# Fitting a helical minibinder to an acidic face of a RidA family protein

A surface crowded with glutamates and aspartates poses a chemical problem. Its charges are already well served by water, and a binder must compensate for any water it displaces. The target here, a bacterial RidA family protein, presents such a surface, with lysines and a few uncharged side chains among the acids.

Target sequence: MIERLETGARMSRIVKHNGTIYLCGQVCKDATQGIKEQTATMLEKVEDLLEQAGSDKEHMLSATIYIKDMKDFAAMNEVWDNWVPEGHAPARACVEASMARDVLLVEISVVAAEK

The binder has 76 residues and meets this site with two helices.

Starting binder sequence: SAREREQARLLDMIRSKIRDVERALRIFIEGIEEAEKNGGAENPELAEKVAFRRRFLARLMERLAKVMERYAATLQ

Backbone model:
Amino acid sequence: MIERLETGARMSRIVKHNGTIYLCGQVCKDATQGIKEQTATMLEKVEDLLEQAGSDKEHMLSATIYIKDMKDFAAMNEVWDNWVPEGHAPARACVEASMARDVLLVEISVVAAEK
Amino acid sequence: SAREREQARLLDMIRSKIRDVERALRIFIEGIEEAEKNGGAENPELAEKVAFRRRFLARLMERLAKVMERYAATLQ
Repeated sequence: MIERLETGARMSRIVKHNGTIYLCGQVCKDATQGIKEQTATMLEKVEDLLEQAGSDKEHMLSATIYIKDMKDFAAMNEVWDNWVPEGHAPARACVEASMARDVLLVEISVVAAEK
Repeated sequence: SAREREQARLLDMIRSKIRDVERALRIFIEGIEEAEKNGGAENPELAEKVAFRRRFLARLMERLAKVMERYAATLQ
């Protein structure tokens, strides 16, 4: 049974199937800020959606990070490393990509397990 | 009851956010100690690193406070 939460015309923010949770792509709260703040608020939104879906950041399975420019890789990782629970890092990839809006520096796609 | 289930869920979230604050505080303190050893107050990169860690910690404390407020609302 597929459960869809916060469903609009173009996407659901949360999709659940067979104990697995798929989040739509998450970006920062304020795109006028630099990479560290964009990363931090992006991850806050991930955490909020996981909690809403009956999960948490200790139950992430996969994380794909899209970064606009690899010059920001180290700064993004400083935030990521502080945020990820010890011993519970997801399978992660980070790739350079063009963003839907020019001001966005980073986006993340997360898959998690239910608690 | 539904109220009791929500209270248990919020308490679990509070415990998780306490762990986040403890970790962020540890990381912030490590940054201060590094800056003290290396003259970091005079090094702009180290100073900004510490400043960001302080803001990151402050955001986590605010998020914890918000969940605590949600829990308190269930007591009325």

All structures and effects on binding described here are inferred by computation, and none is measured. Each mutant is made from the best design so far, and mutations always refer to the binder.

## R19Q, R26M and R63K

What happens when two first-helix arginines become neutral and one in the second helix becomes lysine?

Prediction: The combination is expected to hurt. Gln19 loses the salt bridge to target Glu58, and Met26 gives up a marginal contact with target Glu86. Lys63 still pairs with target Asp48 but no longer with Glu47. Lost charge pairing is a likely cause, despite a new bridge from binder Arg53 to target Glu78.

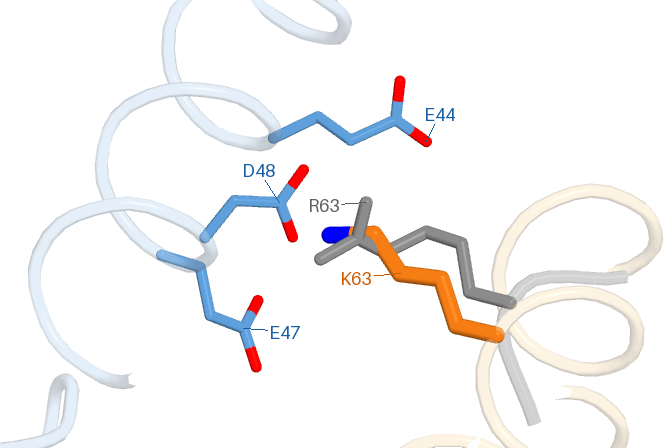
R63K is shown with target Glu44, Glu47 and Asp48, with the old side chain gray, the new one orange and target residues blue. These views use one predicted model apiece and draw its polar contacts as dashes; the text goes by what most predictions agree on, which may be fewer bonds.

## M13L, F56S and R59E

How does the binder fare with leucine at 13, serine at 56 and glutamate at 59?

Prediction: The calculation strongly disfavors this mutant and cannot place it reliably. Previously, Met13 lies against target Glu51, Phe56 covers target Ala40, Asn82 and Trp83, and Arg59 pairs with target Glu44. Removing the ring and facing acid toward acid could both contribute.

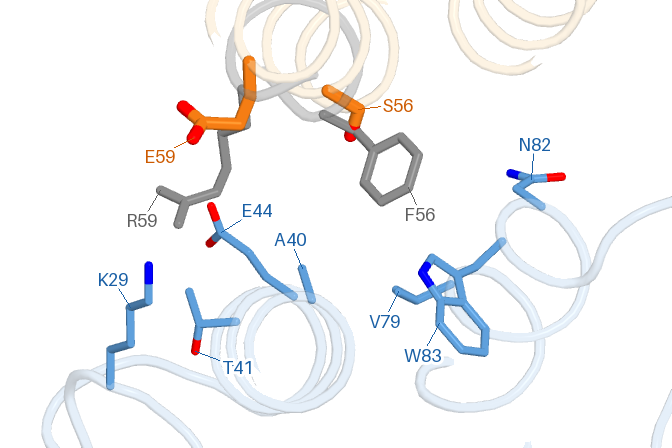
R59E and F56S are shown with target residues including Ala40, Glu44, Asn82 and Trp83.

## R59M

Does it matter if this second-helix arginine becomes methionine?

Prediction: Little change is expected, and Arg59 stays. Methionine trades the salt bridge to target Glu44 for packing against Ala40 and Glu44, and removes a positive charge near target Lys29. Binder Arg63 also gains a bridge to target Glu51, so gains and losses may cancel.

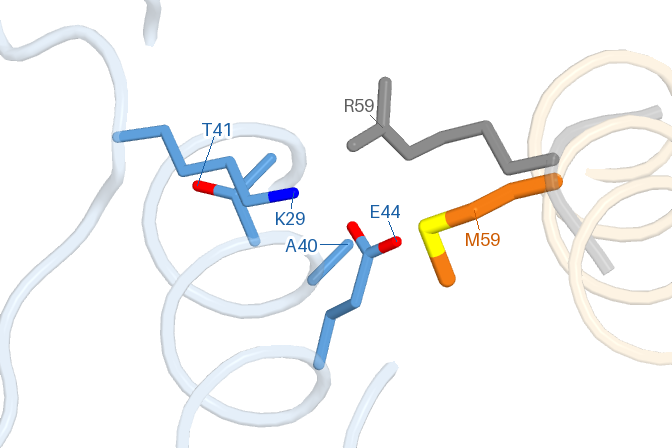
R59M is shown with target Lys29, Ala40, Thr41 and Glu44.

## I27V and R59M

What if R59M comes with a smaller side chain at 27, in the first helix?

Prediction: This pair is disfavored. Val27 only grazes target Asn82, against which isoleucine rests, and Met59 packs only against target Ala40. Since R59M alone is neutral, I27V appears costly in this setting, perhaps through looser packing.

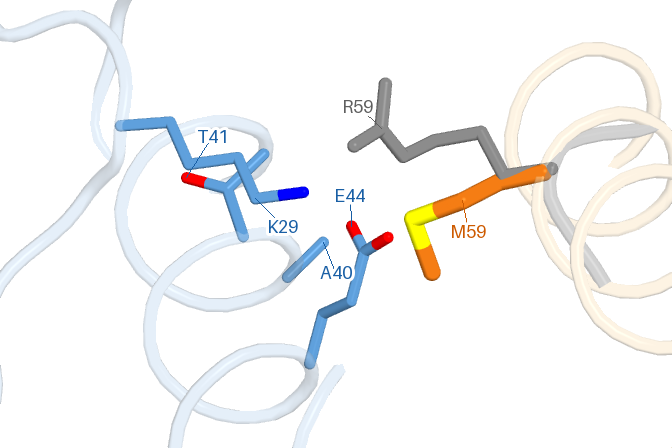
R59M appears beside target Lys29, Ala40, Thr41 and Glu44.

## R26H, F52D and R59H

What follows from two histidines in place of arginines, plus aspartate at 52?

Prediction: These mutations are expected to hurt greatly, and no dependable bound arrangement emerges. Binder Phe52 ordinarily sits against target Lys36, Glu37 and Val79, where aspartate would offer less nonpolar surface and a charge that repels Glu37. Mostly neutral histidine is also a poor substitute for arginine near target Glu44 and Glu86. The effects cannot be separated.

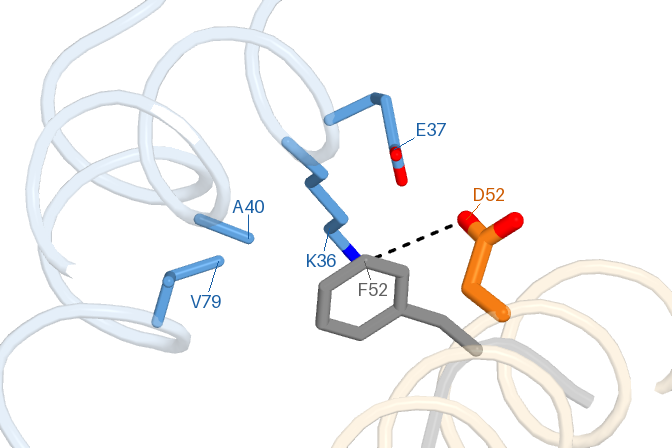
F52D is shown with target Lys36, Glu37, Ala40 and Val79.

## R23K and I29V

Do two conservative mutations in the first helix make a difference?

Prediction: The calculation favors them, and both are carried forward. Arg23 only skims target residues Asn82 to Pro85. Lys23 hydrogen-bonds to the target backbone at Asp81, Asn82 and Val84, and lies against Asn82 and Glu86. Its compact ammonium group probably suits the carbonyl oxygens exposed where the target helix ends. Position 29 has no lasting target contact before or after, though its contribution is not isolated.

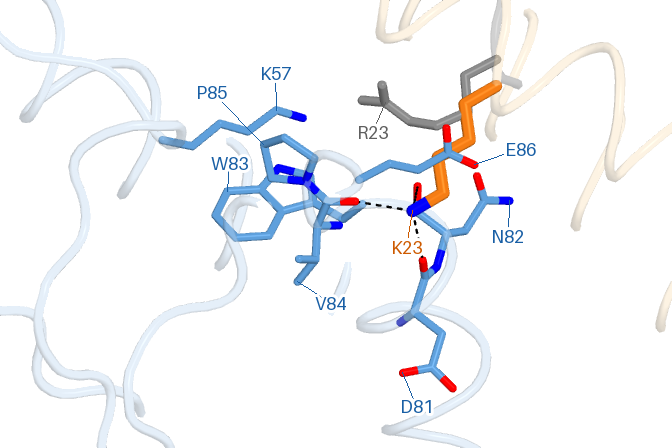
R23K is shown with target Lys57 and the stretch from Asp81 to Glu86.

## R19L and F52Y

What is the effect of leucine at 19 and a hydroxyl on the ring at 52?

Prediction: Together they are expected to hurt. Leu19 cannot form arginine's salt bridge to target Glu58. Tyr52 keeps contact with target Lys36 and Val79 but loses Glu37, while binder Phe56 loses target Ala40. Either mutation could be responsible.

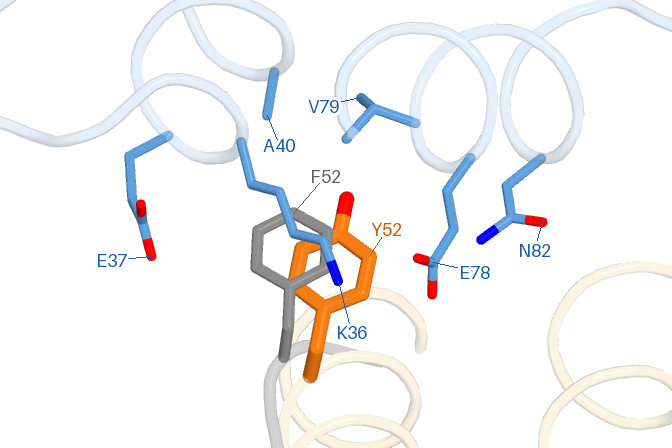
F52Y is shown with target residues including Lys36, Glu37, Ala40 and Val79.

## S16L

How does replacing a first-helix serine with leucine affect the design?

Prediction: This mutation is expected to help, and it joins the best design so far. Serine makes no persistent target contact, whereas leucine reaches Asp56 and Glu58 in a target loop. Even acidic residues have carbon atoms to pack against, which probably explains the gain.

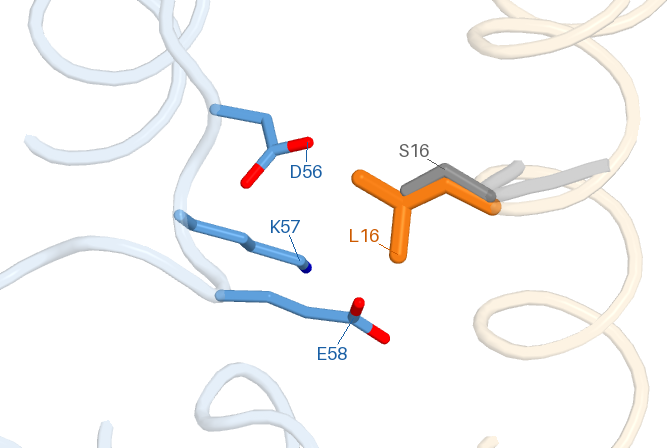
S16L is shown with target Asp56, Lys57 and Glu58.

## F52E and R53H

What happens with glutamate and histidine at adjacent second-helix positions?

Prediction: The mutant is heavily disfavored. Glu52 forms a salt bridge with target Lys36, but the ring's packing disappears. Binder Phe56 also loses target Trp83, and binder Lys23 and Arg26 lose target Glu86. Neither residue at 53 engages the target steadily. One new charge pair apparently cannot repay these losses.

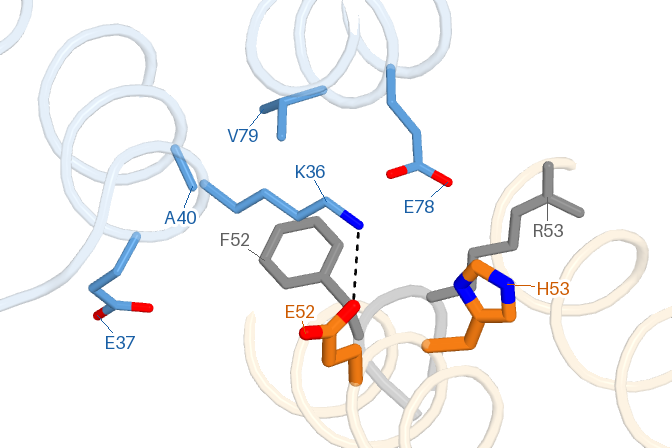
F52E and R53H are shown with target Lys36, Glu37, Ala40, Glu78 and Val79.

## K23Y, I27N and R55K

How do tyrosine at 23, asparagine at 27 and lysine at 55 perform together?

Prediction: They are expected to hurt badly. Tyr23 touches target Asn82 but lacks lysine's backbone hydrogen bonds. Asn27 replaces packing against that same residue with a hydrogen bond, and Lys55 loses the salt bridge to target Glu37. Bridges to target Glu58 and Glu86 also vanish, suggesting broad disruption despite a new one to Glu78.

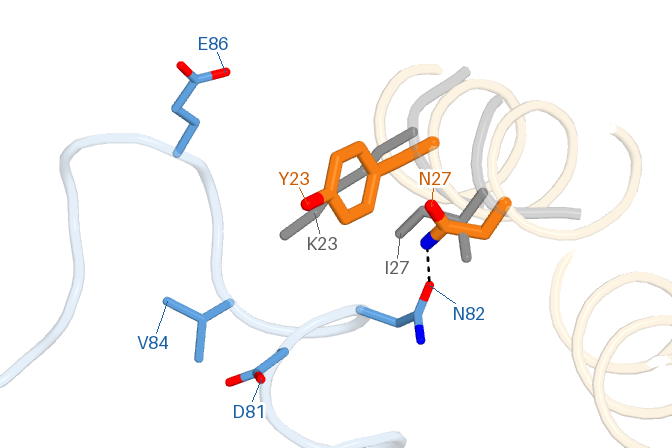
K23Y and I27N are shown with target Asp81, Asn82, Val84 and Glu86.

## K49R

Does arginine differ from lysine at this second-helix position?

Prediction: The calculation has no clear preference, so Lys49 remains. Lysine brushes target Glu78, and arginine brushes Glu78 and Lys36. Neither forms a firm interaction.

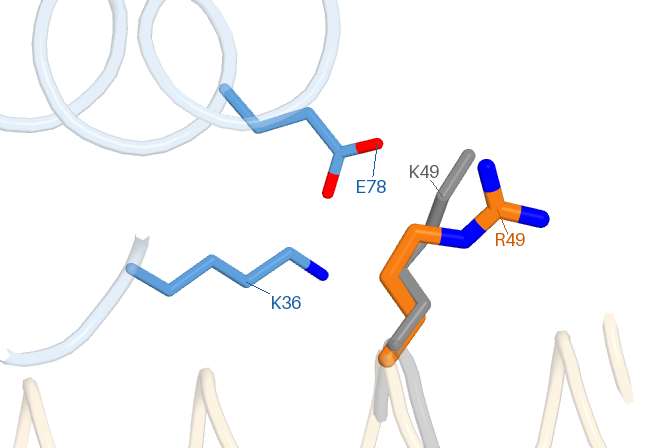
K49R is shown with target Lys36 and Glu78.

## R54K

What does the reverse exchange do farther along the helix?

Prediction: It is expected to be neutral and is not kept. Neither side chain holds a contact with the target, and the charge is preserved.

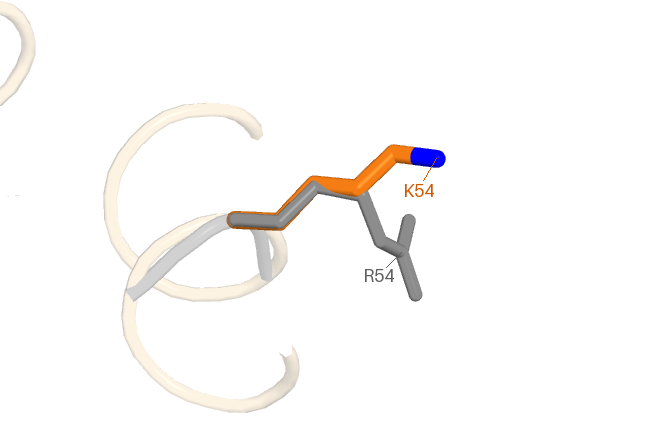
R54K is shown with no target residue close enough to draw.

## K23T

What happens when position 23 carries a short, polar threonine?

Prediction: K23T is disfavored by the calculation. The hydrogen bonds to the target backbone disappear, leaving a faint contact with Asn82. Binder Arg26 also loses target Glu86, and binder Phe56 loses target Asn82 and Trp83. This single mutation suggests that lysine's reach and charge help seat its neighbors.

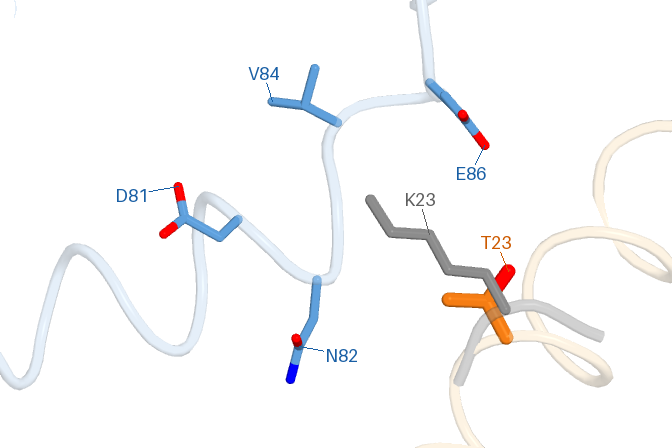
K23T is shown with target Asp81, Asn82, Val84 and Glu86.

## K49R and A73R

What if K49R is joined by an arginine near the binder's C-terminus?

Prediction: No appreciable effect is expected, and neither mutation is retained. Arg49 again only skims target Lys36 and Glu78, and position 73 stays out of the interface. Extra positive charge without a partner seems to offer little.

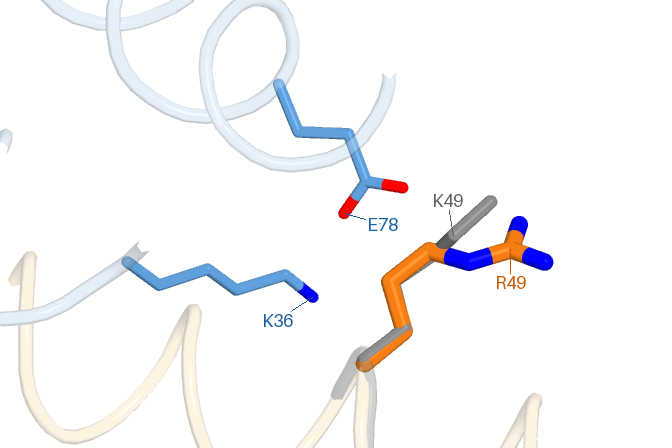
K49R appears beside target Lys36 and Glu78.

## F28L, R53N and V67A

How does the design respond to three smaller side chains spread over both helices?

Prediction: The trio is favored, and all three are carried forward. Asn53 gains a light touch on target Asn82, while positions 28 and 67 remain without stable target contacts. The contacts do not explain the gain, and no single mutation can be credited.

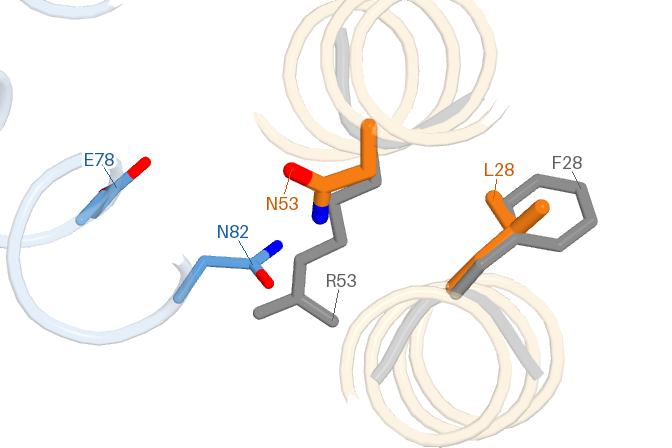
R53N and F28L are shown with target Glu78 and Asn82.

## A41P and R59M

What comes of pairing R59M with a proline in the binder's loop?

Prediction: The calculation is essentially indifferent, and the best design so far stands. Position 41 stays clear of the target. Met59 keeps packing against target Glu44 without the salt bridge, and binder Arg63 again gains a possibly compensating bridge to target Glu51.

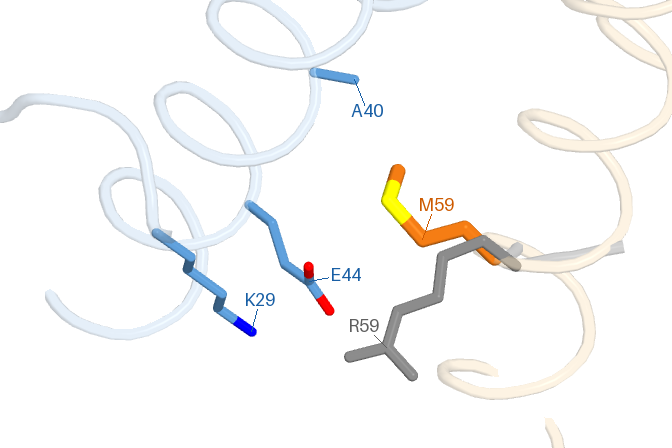
R59M is shown with target Lys29, Ala40 and Glu44.

## M68Q

What happens when a second-helix methionine becomes a polar residue of similar size?

Prediction: M68Q is expected to hurt severely. Neither residue has a steady target contact, yet the binder shifts, separating its Lys23 from target Glu86 and its Phe56 from target Trp83. Methionine may support the binder's own helix packing, though the contacts do not establish this.

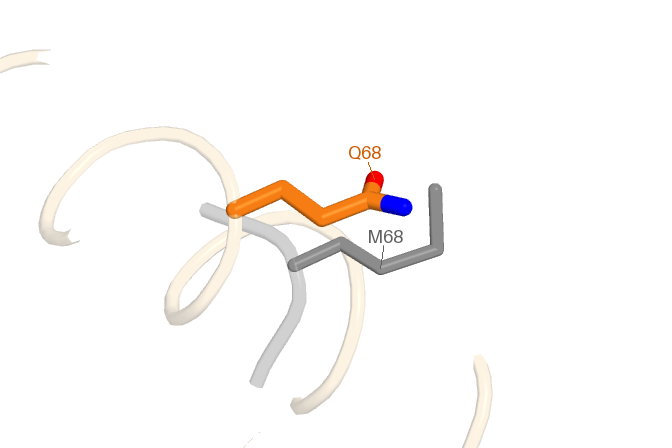
M68Q is shown with the old binder laid onto the new pose and no target residue close enough to draw.

## R15A and I27V

How does I27V fare alongside alanine at 15 in the same helix?

Prediction: The pair is expected neither to help nor to hurt, and is not adopted. Position 15 has no regular target partner in either form. Here Val27 maintains packing against target Asn82, which may explain the contrast with the earlier I27V mutant.

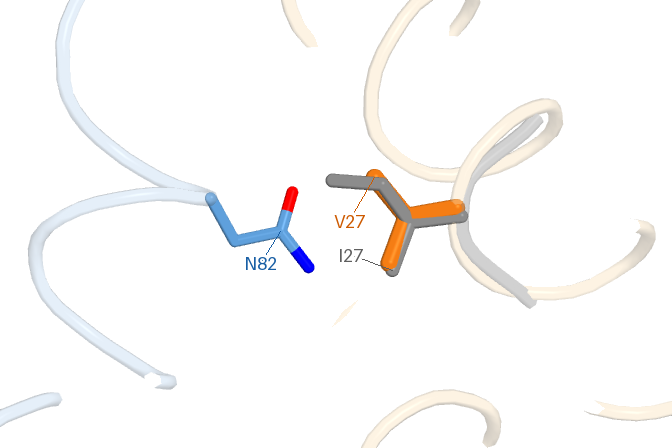
I27V is shown with target Asn82.

## The resulting design

The best design overall carries S16L, R23K, F28L, I29V, R53N and V67A. The calculation strongly favors it over the start and models its interface with confidence.

Final binder sequence: SAREREQARLLDMIRLKIRDVEKALRILVEGIEEAEKNGGAENPELAEKVAFNRRFLARLMERLAKAMERYAATLQ

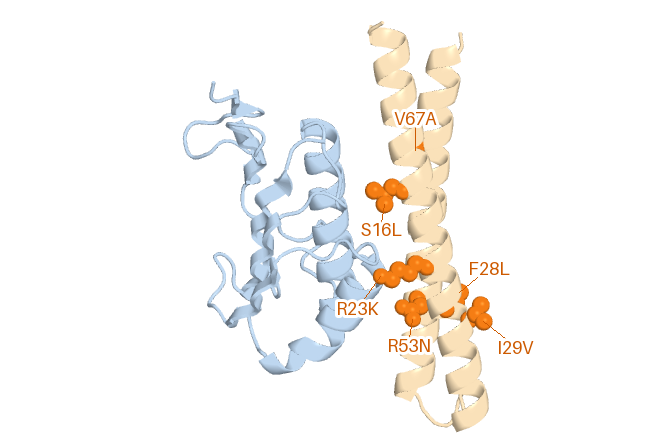
The final complex is shown with the target pale blue, the binder pale orange and side chains that differ from the start as orange spheres.

## What this target wants from a binder

The predictions favor lysine at binder position 23, bonding to the target backbone at Asp81, Asn82 and Val84, and leucine at 16, lying against the target loop from Asp56 to Glu58. Single mutations support both choices.

The favored designs also keep Phe52 against target Lys36, Glu37 and Val79, and Phe56 against target Ala40, Asn82 and Trp83, although these rings are changed only in combination mutants. Position 27 appears to need a nonpolar side chain that reaches target Asn82, which isoleucine does more consistently than valine.

Around this packing, the preferred design matches charges: binder Lys17 with target Glu47 and Glu51, binder Asp12 with target Lys115, and binder Arg19, Arg26, Arg55 and Arg63 with target Glu58, Glu86, Glu37 and Asp48, respectively. Position 59 accepts arginine or methionine.

The predictions argue against mutants that exchange the phenylalanines for small polar or acidic residues, replace Lys23, or give up salt bridges without new packing. They also favor keeping binder Met68, even though it lies outside the modelled interface.